The target is a Rap1a immunity protein domain-containing protein from Paracoccaceae.

Target sequence, possibly a single domain: MKYQLAMALTFACSAASADNLSGNELLSICEANGDLAKAGFCLGYVTGVIEGMKWGAASPLLMTGTDASEAERISSVVLGFCSPDSATLGQFVDVVTLHLRNHPADRHGSARLLTQAALRDAFPCSQ

Starting nanobody, numbered sequentially along the chain like the target: QVQLVESGGGLVQAGGSLRLSCAASGFTFSIVYMYWYRQAPGKEREWVAAINSDTGDTRYADSVKGRFTISRDNAKNTVYLQMNSLKPEDTAVYYCNVLSRGRGFSLKSYWGQGTQVTVSA

Predicted starting complex, target first:
């Protein structure tokens, strides 16, 4: 019993590959709610993509003396989405999952780019 | 409760050195960047130096390059500014600024109260 659980957790952790993940594959993974490994992958993928986008956009500005609030503002404009500070990680997963369901014609494309598109639609930057 | 406490300021003659410290405490999320800023009388606050908390990568304003060194001790959540070859133009209140992660993938900025540095001719 202990070995089966440890092997399953180890296998699930080592099987992750984000290269060329499609929206179809991400949706299938995120909708497998009874599967702890797939639920973990879904949350990790969505949060990792969002964090990577925000950090990648802000980091060059933050290292050149740009004020932190100005760097965050410019980064949000570049990325095209302005999420509220109170939004939960689960809420971001829900936003991405709903977007994938509602855009079947696009799901063959990159899950990374569809994640950004989902956030742009759900959290537009007013003004 | 987040606290930033600067120390190490004082009066020094031109050509001298000072080492500033900023101890950070009370953060619930990870610190990403640490900075020094300064504000001279009648001037706007200006950026002096930055350090990436994770990589240790540093950047400096042109006016202090080669004279000032920013460093950090992650175990103590403390950032330092070693100031060498000080000039009267370096006279200012020096502020510590720390960026941490926040909720919703935001960045949160925190400021210390400042420490006075006075460089006499």
């Amino acid at each position: 019993m202990k070995y089966q659980l440890a092997m399953a957790l180890t296998f699930a952790c080592s099987a992750a590959s984000a290269d060329n993940l499609s929206g179809n594959e991400l949706l299938s993974i995120c909708e497998a709610n009874g599967d702890l490994a797939k639920a973990g992958f879904c949350l990790g993928y969505v949060t990792g993509v969002i964090e990577g986008m925000k950090w990648g956009a802000a980091s060059p500005l933050l290292m050149t003396g740009t004020d932190a609030s100005e760097a965050e503002r410019i980064s949000s404009v570049v990325l095209g989405f302005c999420s509220p500070d109170s939004a939960t990680l689960g809420q971001f997963v829900d936003v991405v999952t709903l977007h994938l369901r509602n855009h079947p014609a696009d799901r063959h494309g990159s899950a990374r780019l569809l994640t950004q598109a989902a956030l742009r639609d759900a959290f537009p930057c007013s003004q | 409760q987040v606290q930033l406490v600067e120390s190490g300021g004082g009066l020094v003659q031109a050509g001298g050195s000072l080492r500033l410290s900023c101890a950070a405490s009370g953060f619930t999320f990870s610190i990403v960047y640490m900075y020094w800023y300064r504000q001279a009388p009648g001037k706007e606050r200006e950026w002096v130096a930055a350090i990436n908390s994770d990589t240790g990568d540093t950047r400096y304003a042109d006016s202090v390059k080669g004279r000032f060194t920013i460093s950090r001790d992650n175990a103590k959540n403390t950032v330092y500014l070693q100031m060498n070859s000080l000039k009267p133009e370096d006279t200012a209140v020096y502020y510590c600024n720390v960026l941490s992660r926040g909720r919703g993938f935001s960045l949160k900025s925190y400021w210390g109260q400042g420490t006075q540095v006075t460089v006499s001719a």

All structures and effects described here are a model's predictions, plausible but untested by experiment.

Is complex formation predicted to be favoured or disfavoured by changing the nanobody's phenylalanine 105 to histidine? Strongly disfavoured. In the starting design, our reference for now, this CDR3 ring packs against the target's Thr47, Ile50, Glu51, Lys54, Leu89 and Phe92. With histidine, no reliable pose emerges. A smaller, more polar ring probably suits this largely hydrophobic pocket poorly.

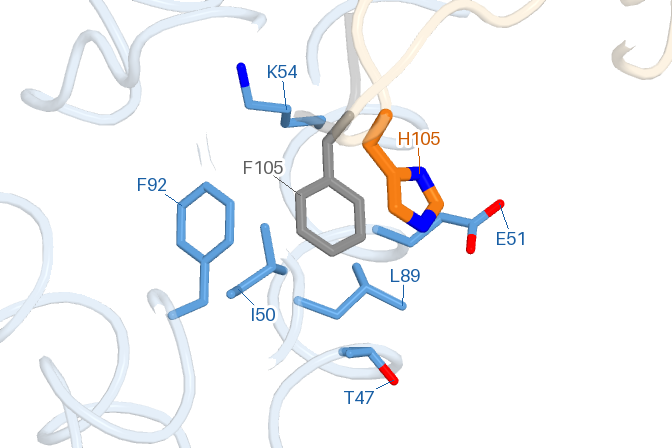
Phenylalanine 105 (gray) to histidine (orange), laid onto the earlier pose, with target residues in blue, including Ile50, Leu89 and Phe92. Each close-up shows one of several predicted models, with close polar atoms joined by dashes; the discussion ignores those that don't recur across predictions.

True or false: relative to the reference, glycine 104 to leucine with serine 109 to aspartate would favour predicted binding. False; the pair disfavours it. Gly104 lies lightly against the target's Lys54, Phe92 and the loop around Asp85, while Ser109 grazes target Ala68. The variant cannot be placed with confidence. Leucine may crowd that loop, but either edit could be responsible.

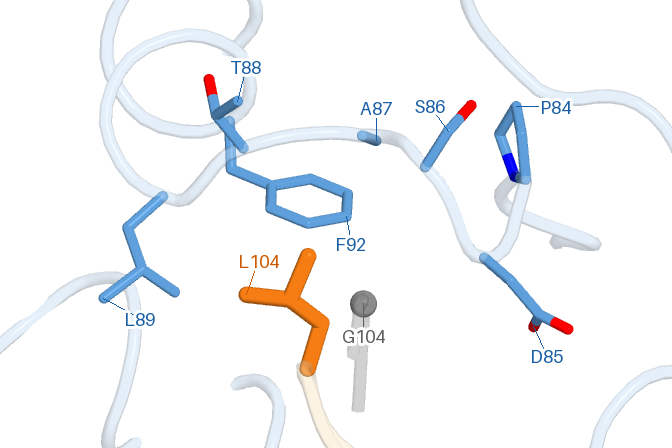
Glycine 104 to leucine, with target Pro84 to Leu89 and Phe92.

Should arginine 103 to glycine be avoided? Not necessarily; it is predicted to be neutral. The arginine only brushes the target's Asp85 and Ser86, and glycine similarly brushes Pro84 and Asp85. The long side chain apparently contributes little, and the reference stands.

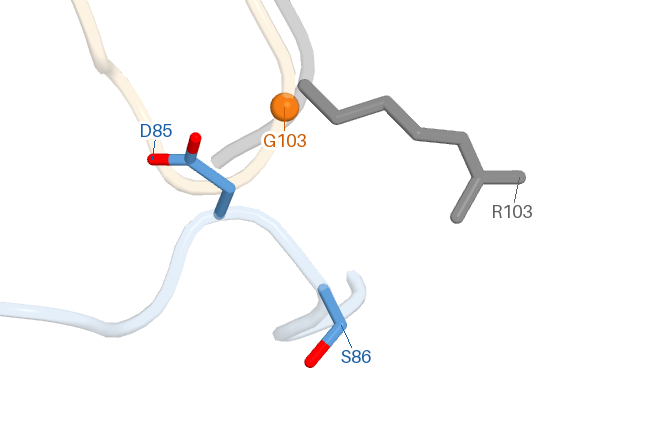
Arginine 103 to glycine, beside target Asp85 and Ser86.

Does the model favour or disfavour the complex after arginine 101 to leucine with arginine 103 to asparagine? It favours it, and this becomes the reference. Position 101 trades a salt bridge with target Glu51 for packing against Glu51, Lys54 and Trp55, while Asn103 settles against target Asp85. The nanobody's Phe29 and Leu107 also gain contacts, with target Glu51 and Ala71 respectively.

Even charged residues have carbon stems, and here these combine with a tryptophan to offer a surface suited to leucine. That probably explains the gain, although this step does not separate the edits.

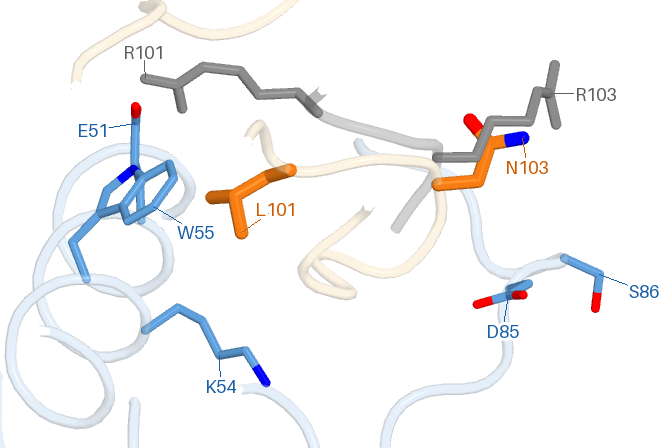
Arginine 101 to leucine and arginine 103 to asparagine, with target Glu51, Lys54, Trp55, Asp85 and Ser86.

True or false: serine 106 to methionine would improve modelled binding. False; it weakens it greatly. Ser106 hydrogen-bonds to the target's Asp85, and the methionine variant has no dependable pose. The likely cost is leaving that carboxylate without its polar partner.

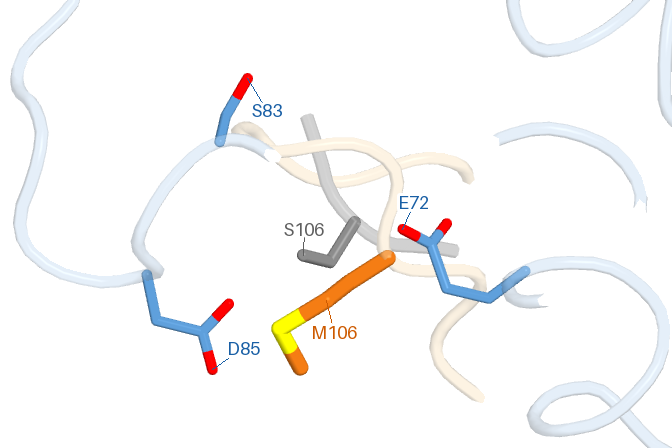
Serine 106 to methionine, laid onto the earlier pose near target Glu72, Ser83 and Asp85.

Should we avoid asparagine 103 to glutamine? Not necessarily; expected binding hardly changes. Instead of resting on target Asp85, the longer amide packs against Ser86 and hydrogen-bonds to its backbone. The nanobody's Gly104 adds a backbone hydrogen bond with target Ala87. New bonds need not bring a net gain, perhaps because water already serves these groups well. We keep asparagine.

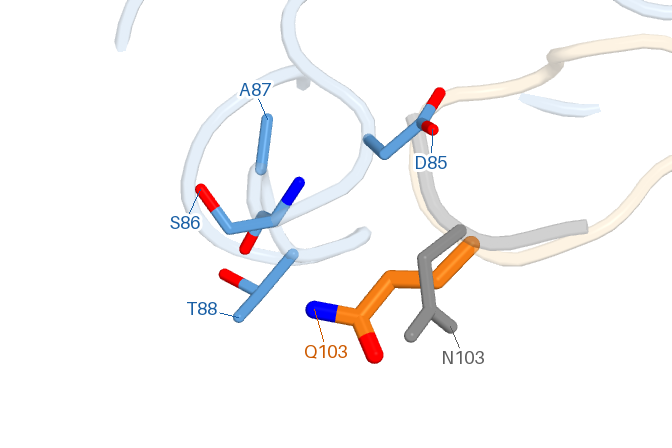
Asparagine 103 to glutamine, beside target Asp85 to Thr88.

Is the predicted complex helped or hindered by phenylalanine 105 to arginine with leucine 107 to histidine? Severely hindered. In the reference, Phe105 fills its pocket, while Leu107 packs against the target's Trp55, Ala71 and Glu72 and hydrogen-bonds to Glu72 through its own backbone. The variant finds no convincing placement. Both edits put polar groups at hydrophobic contacts, so either could do the damage.

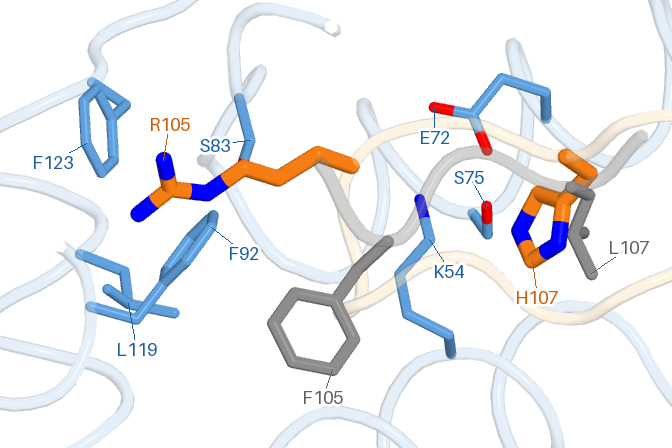
Phenylalanine 105 to arginine and leucine 107 to histidine, laid onto the earlier pose near target Lys54, Glu72, Ser75 and Phe92.

True or false: leucine 101 to serine would favour binding in the model. False; it disfavours it sharply. Leucine covers the target's Glu51, Lys54 and Trp55, whereas serine leaves the pose uncertain. This lone edit shows that the position matters, presumably because it needs enough hydrocarbon to cover that patch.

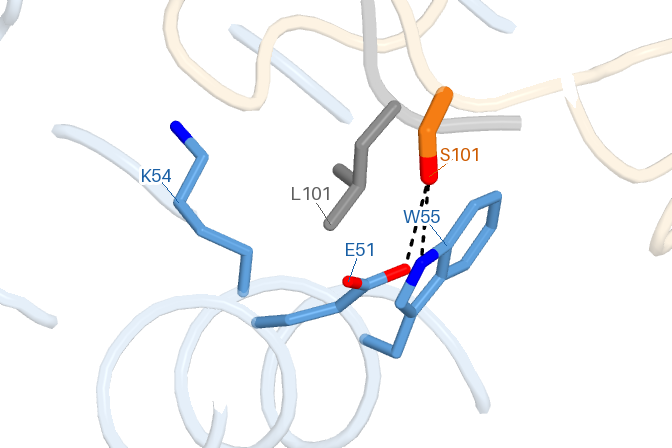
Leucine 101 to serine, facing target Glu51, Lys54 and Trp55.

Should isoleucine 51 to glutamate with leucine 107 to aspartate be avoided? Yes, predicted binding drops steeply. The nanobody's Ile51, in CDR2, scarcely reaches target Met63, while Leu107 sits against Trp55, Ala71 and Glu72. No trustworthy pose remains. Aspartate would swap that packing for a negative charge beside target Glu72, though the CDR2 edit may also contribute.

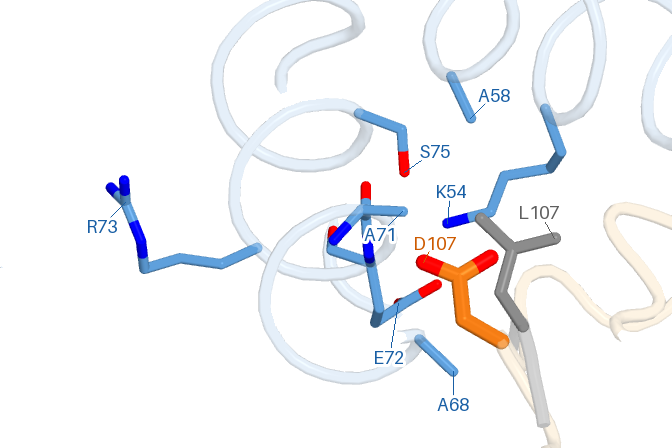
Leucine 107 to aspartate, laid onto the earlier pose near target Ala58, Ala71, Glu72 and Ser75.

Is complex formation favoured or disfavoured by asparagine 103 to serine? Neither, according to the prediction. Serine rests against the target's Asp85 just as asparagine does. The position looks permissive, and the reference is unchanged.

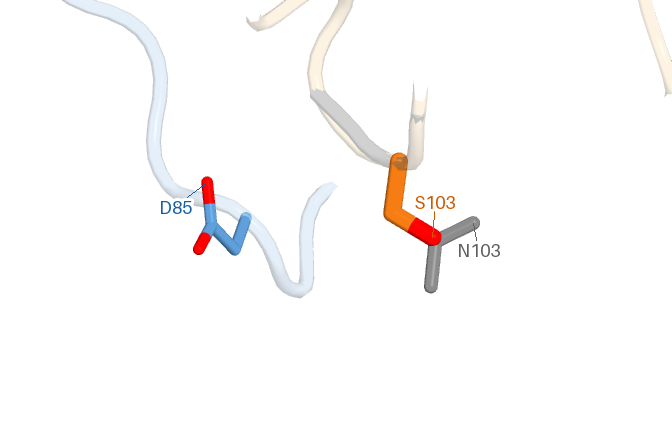
Asparagine 103 to serine, next to target Asp85.

True or false: leucine 107 to valine with serine 109 to arginine would strengthen computed binding. False; it falls a long way, and the model cannot settle on a pose. Valine may be too short to reproduce leucine's packing on the target's Trp55, Ala71 and Glu72. Alternatively, arginine may be too bulky where serine just skims target Ala68.

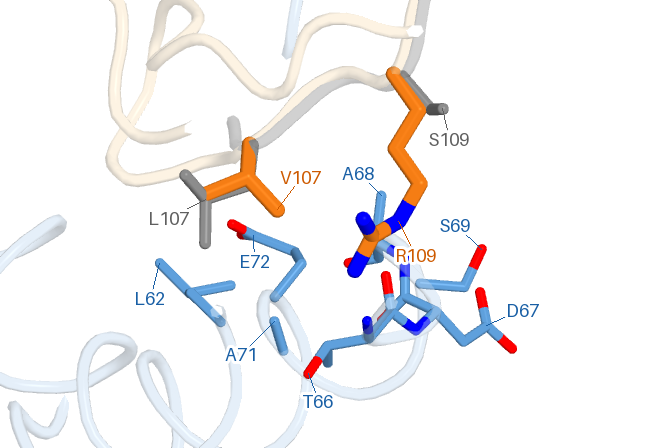
Leucine 107 to valine and serine 109 to arginine, laid onto the earlier pose near target Leu62, Ala68, Ala71 and Glu72.

Is serine 100 to histidine an edit to avoid? Not necessarily; the prediction is neutral. Both residues make only glancing contact with the target's Trp55. Target Glu51 gains packing from the nanobody's Phe105 and loses it from Phe29. The added ring seems to find little to do, so the reference stays.

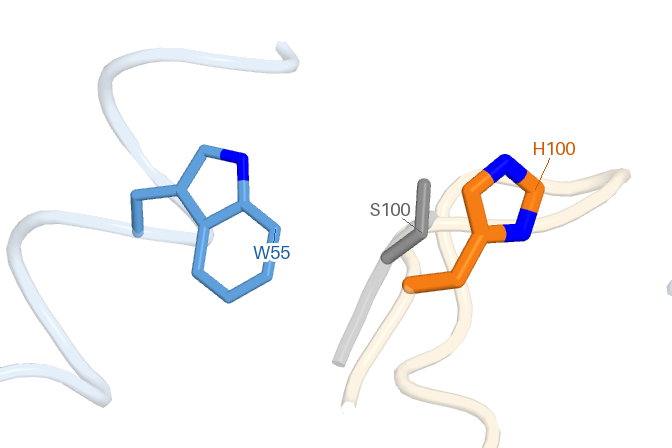
Serine 100 to histidine, near target Trp55.

Is the modelled complex favoured or disfavoured by serine 100 to glycine with serine 106 to lysine? Favoured, and both edits enter the reference. Gly100, like serine, only grazes target Trp55. Lys106 replaces serine's hydrogen bond to target Asp85 with a salt bridge, hydrogen-bonds to the backbone of Ser83 and packs against Glu72. Meanwhile the nanobody's Phe105 gains contact with target Glu51, Phe29 loses it, and Asn103 eases off target Asp85.

Lysine has reach, like methionine, but ends in a positive charge suited to these acidic surroundings. It is the likelier source of the gain, though glycine's flexibility may help.

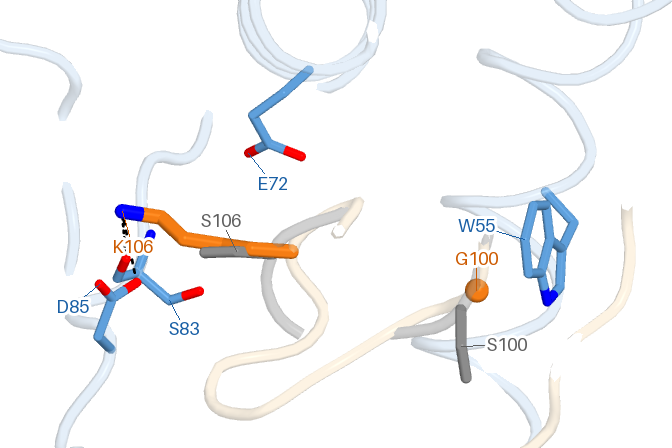
Serine 100 to glycine and serine 106 to lysine, with target Trp55, Glu72, Ser83 and Asp85.

True or false: asparagine 97 to glutamate would favour predicted binding. False; binding is essentially unaffected. Asparagine has no consistent contact with the target, and glutamate only just reaches its Ala68, which offers no charge to pair with. The edit is not carried forward.

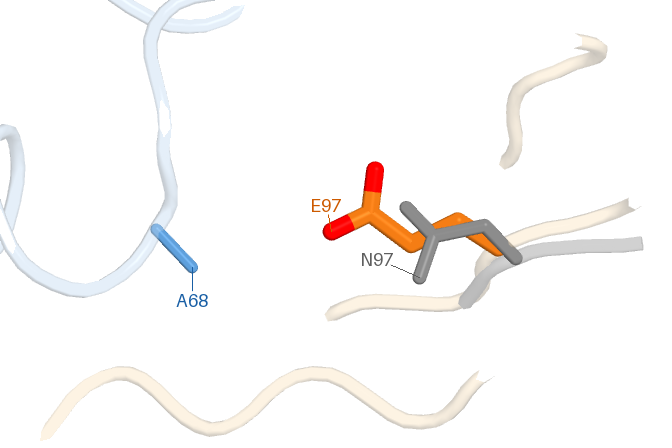
Asparagine 97 to glutamate, near target Ala68.

Should leucine 99 to asparagine with asparagine 103 to alanine be avoided? Yes, expected binding drops. Leu99 packs against the target's Trp55, Leu62 and Ala68, but Asn99 retains only Leu62. That target leucine also gains the nanobody's Leu107 as a partner and loses Tyr33. Position 103 brushes target Asp85 either way and has tolerated other edits, so lost hydrophobic packing at 99 is the probable cause.

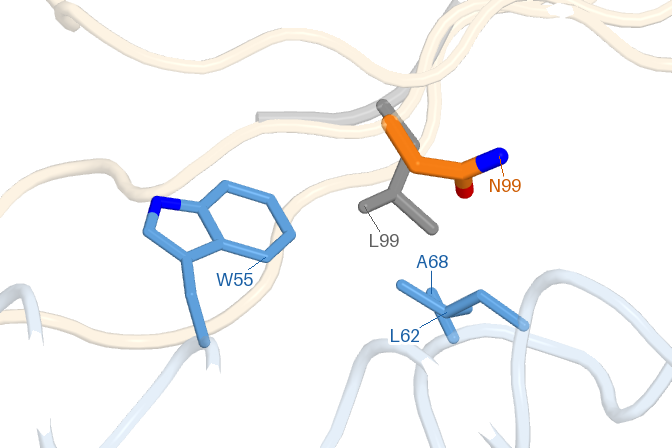
Leucine 99 to asparagine, with target Trp55, Leu62 and Ala68.

Is complex formation predicted to gain or suffer from tyrosine 35 to methionine with phenylalanine 105 to aspartate? It suffers heavily. Tyr35, in CDR1, packs on target Leu62 and hydrogen-bonds to its backbone, whereas methionine makes no lasting contact. Asp105 forms a salt bridge with target Lys54 and hydrogen bonds with Lys54 and Ser83, but keeps only Phe92 of the ring's packing partners.

The pose shifts, and the nanobody's Tyr33 and Ala50 lose their packing on the target's Leu62–Met63 stretch. The new polar bonds apparently cannot pay for disturbing two sites at once.

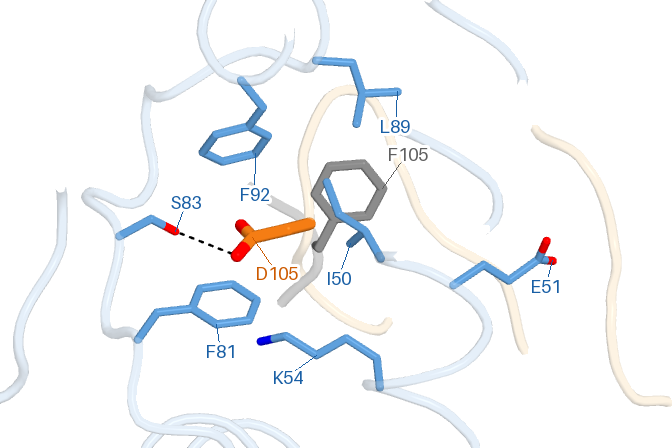
Phenylalanine 105 to aspartate, with target Ile50, Lys54, Ser83, Leu89 and Phe92.

True or false: glycine 100 to serine with leucine 101 to arginine would favour modelled binding. False; it is strongly disfavoured. Position 100 loses its faint contact with target Trp55. Arg101 recovers the salt bridge to target Glu51 but gives up Lys54 and Trp55. The nanobody's Leu99 also leaves Trp55, and Leu107 exchanges target Ala58 and Ala71 for Leu62, while Tyr33 gains a hydrogen bond to target Ser59.

Both edits restore starting residues, and neither is tested alone here. Still, the result fits the idea that packing at 101 is worth more than a salt bridge.

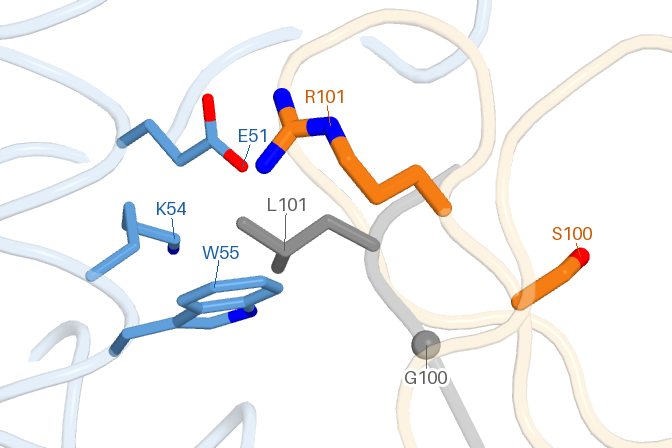
Glycine 100 to serine and leucine 101 to arginine, with target Glu51, Lys54 and Trp55.

Should threonine 55 to glycine be avoided? No, it boosts predicted binding and gives a new reference. Neither residue at this CDR2 position makes steady contact with the target. Nearby, the nanobody's Asp57 gains packing on target Met63, but Val32 and Tyr33 lose target Trp55, and Leu99 loses target Leu62. These contacts do not readily explain the gain; glycine may let the loop bend more comfortably.

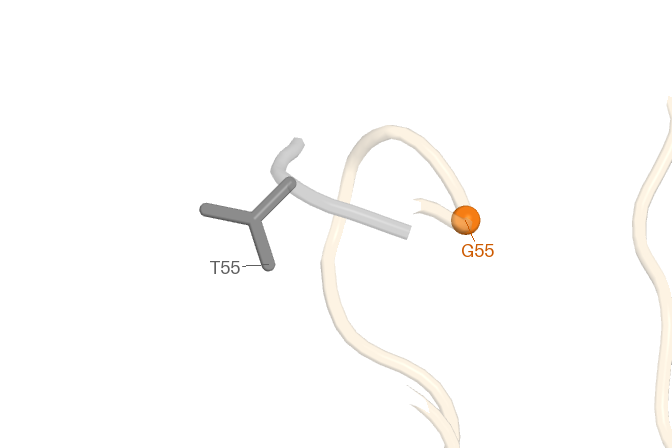
Threonine 55 to glycine, with the old binder laid onto the new pose and no target residue close enough to draw.

This design is the best of the series, with a confidently modelled interface and far better predicted binding than the start. It carries threonine 55 to glycine, serine 100 to glycine, arginine 101 to leucine, arginine 103 to asparagine and serine 106 to lysine.

Final sequence: QVQLVESGGGLVQAGGSLRLSCAASGFTFSIVYMYWYRQAPGKEREWVAAINSDGGDTRYADSVKGRFTISRDNAKNTVYLQMNSLKPEDTAVYYCNVLGLGNGFKLKSYWGQGTQVTVSA

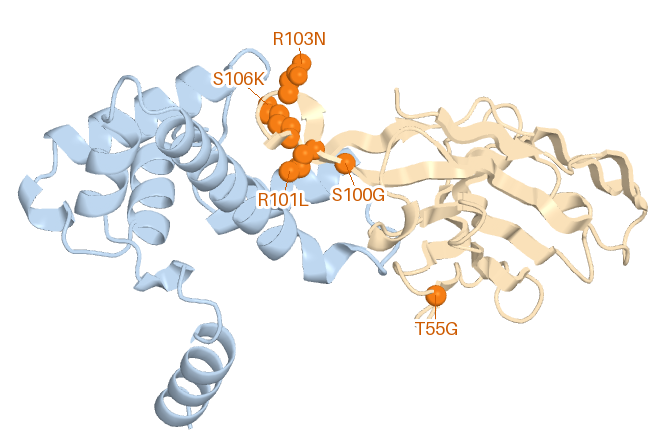
The whole final complex, with the target pale blue, the binder pale orange and side chains that differ from the start as orange spheres.

So what does this target want? The predictions favour a hydrophobic CDR3 with one well-placed charge. Phe105 fills the pocket formed by the target's Thr47, Ile50, Glu51, Leu89 and Phe92. Leucines at 99, 101 and 107 gather around target Trp55, with the most direct evidence for 101. Position 106 prefers a polar partner for target Asp85, and lysine serves in the best design.

Outside CDR3, Tyr35 holds target Leu62 by packing and a hydrogen bond, while Tyr33, Ala50, Asp57 and Arg59 surround target Met63. Glycine is favoured at the nanobody's position 55 and is the cautious choice at 104, whereas 97, 100 and 103 allow some variety.

The predictions argue against methionine at 106 and against shrinking the hydrophobic anchors or making them polar, even when doing so offers a new salt bridge.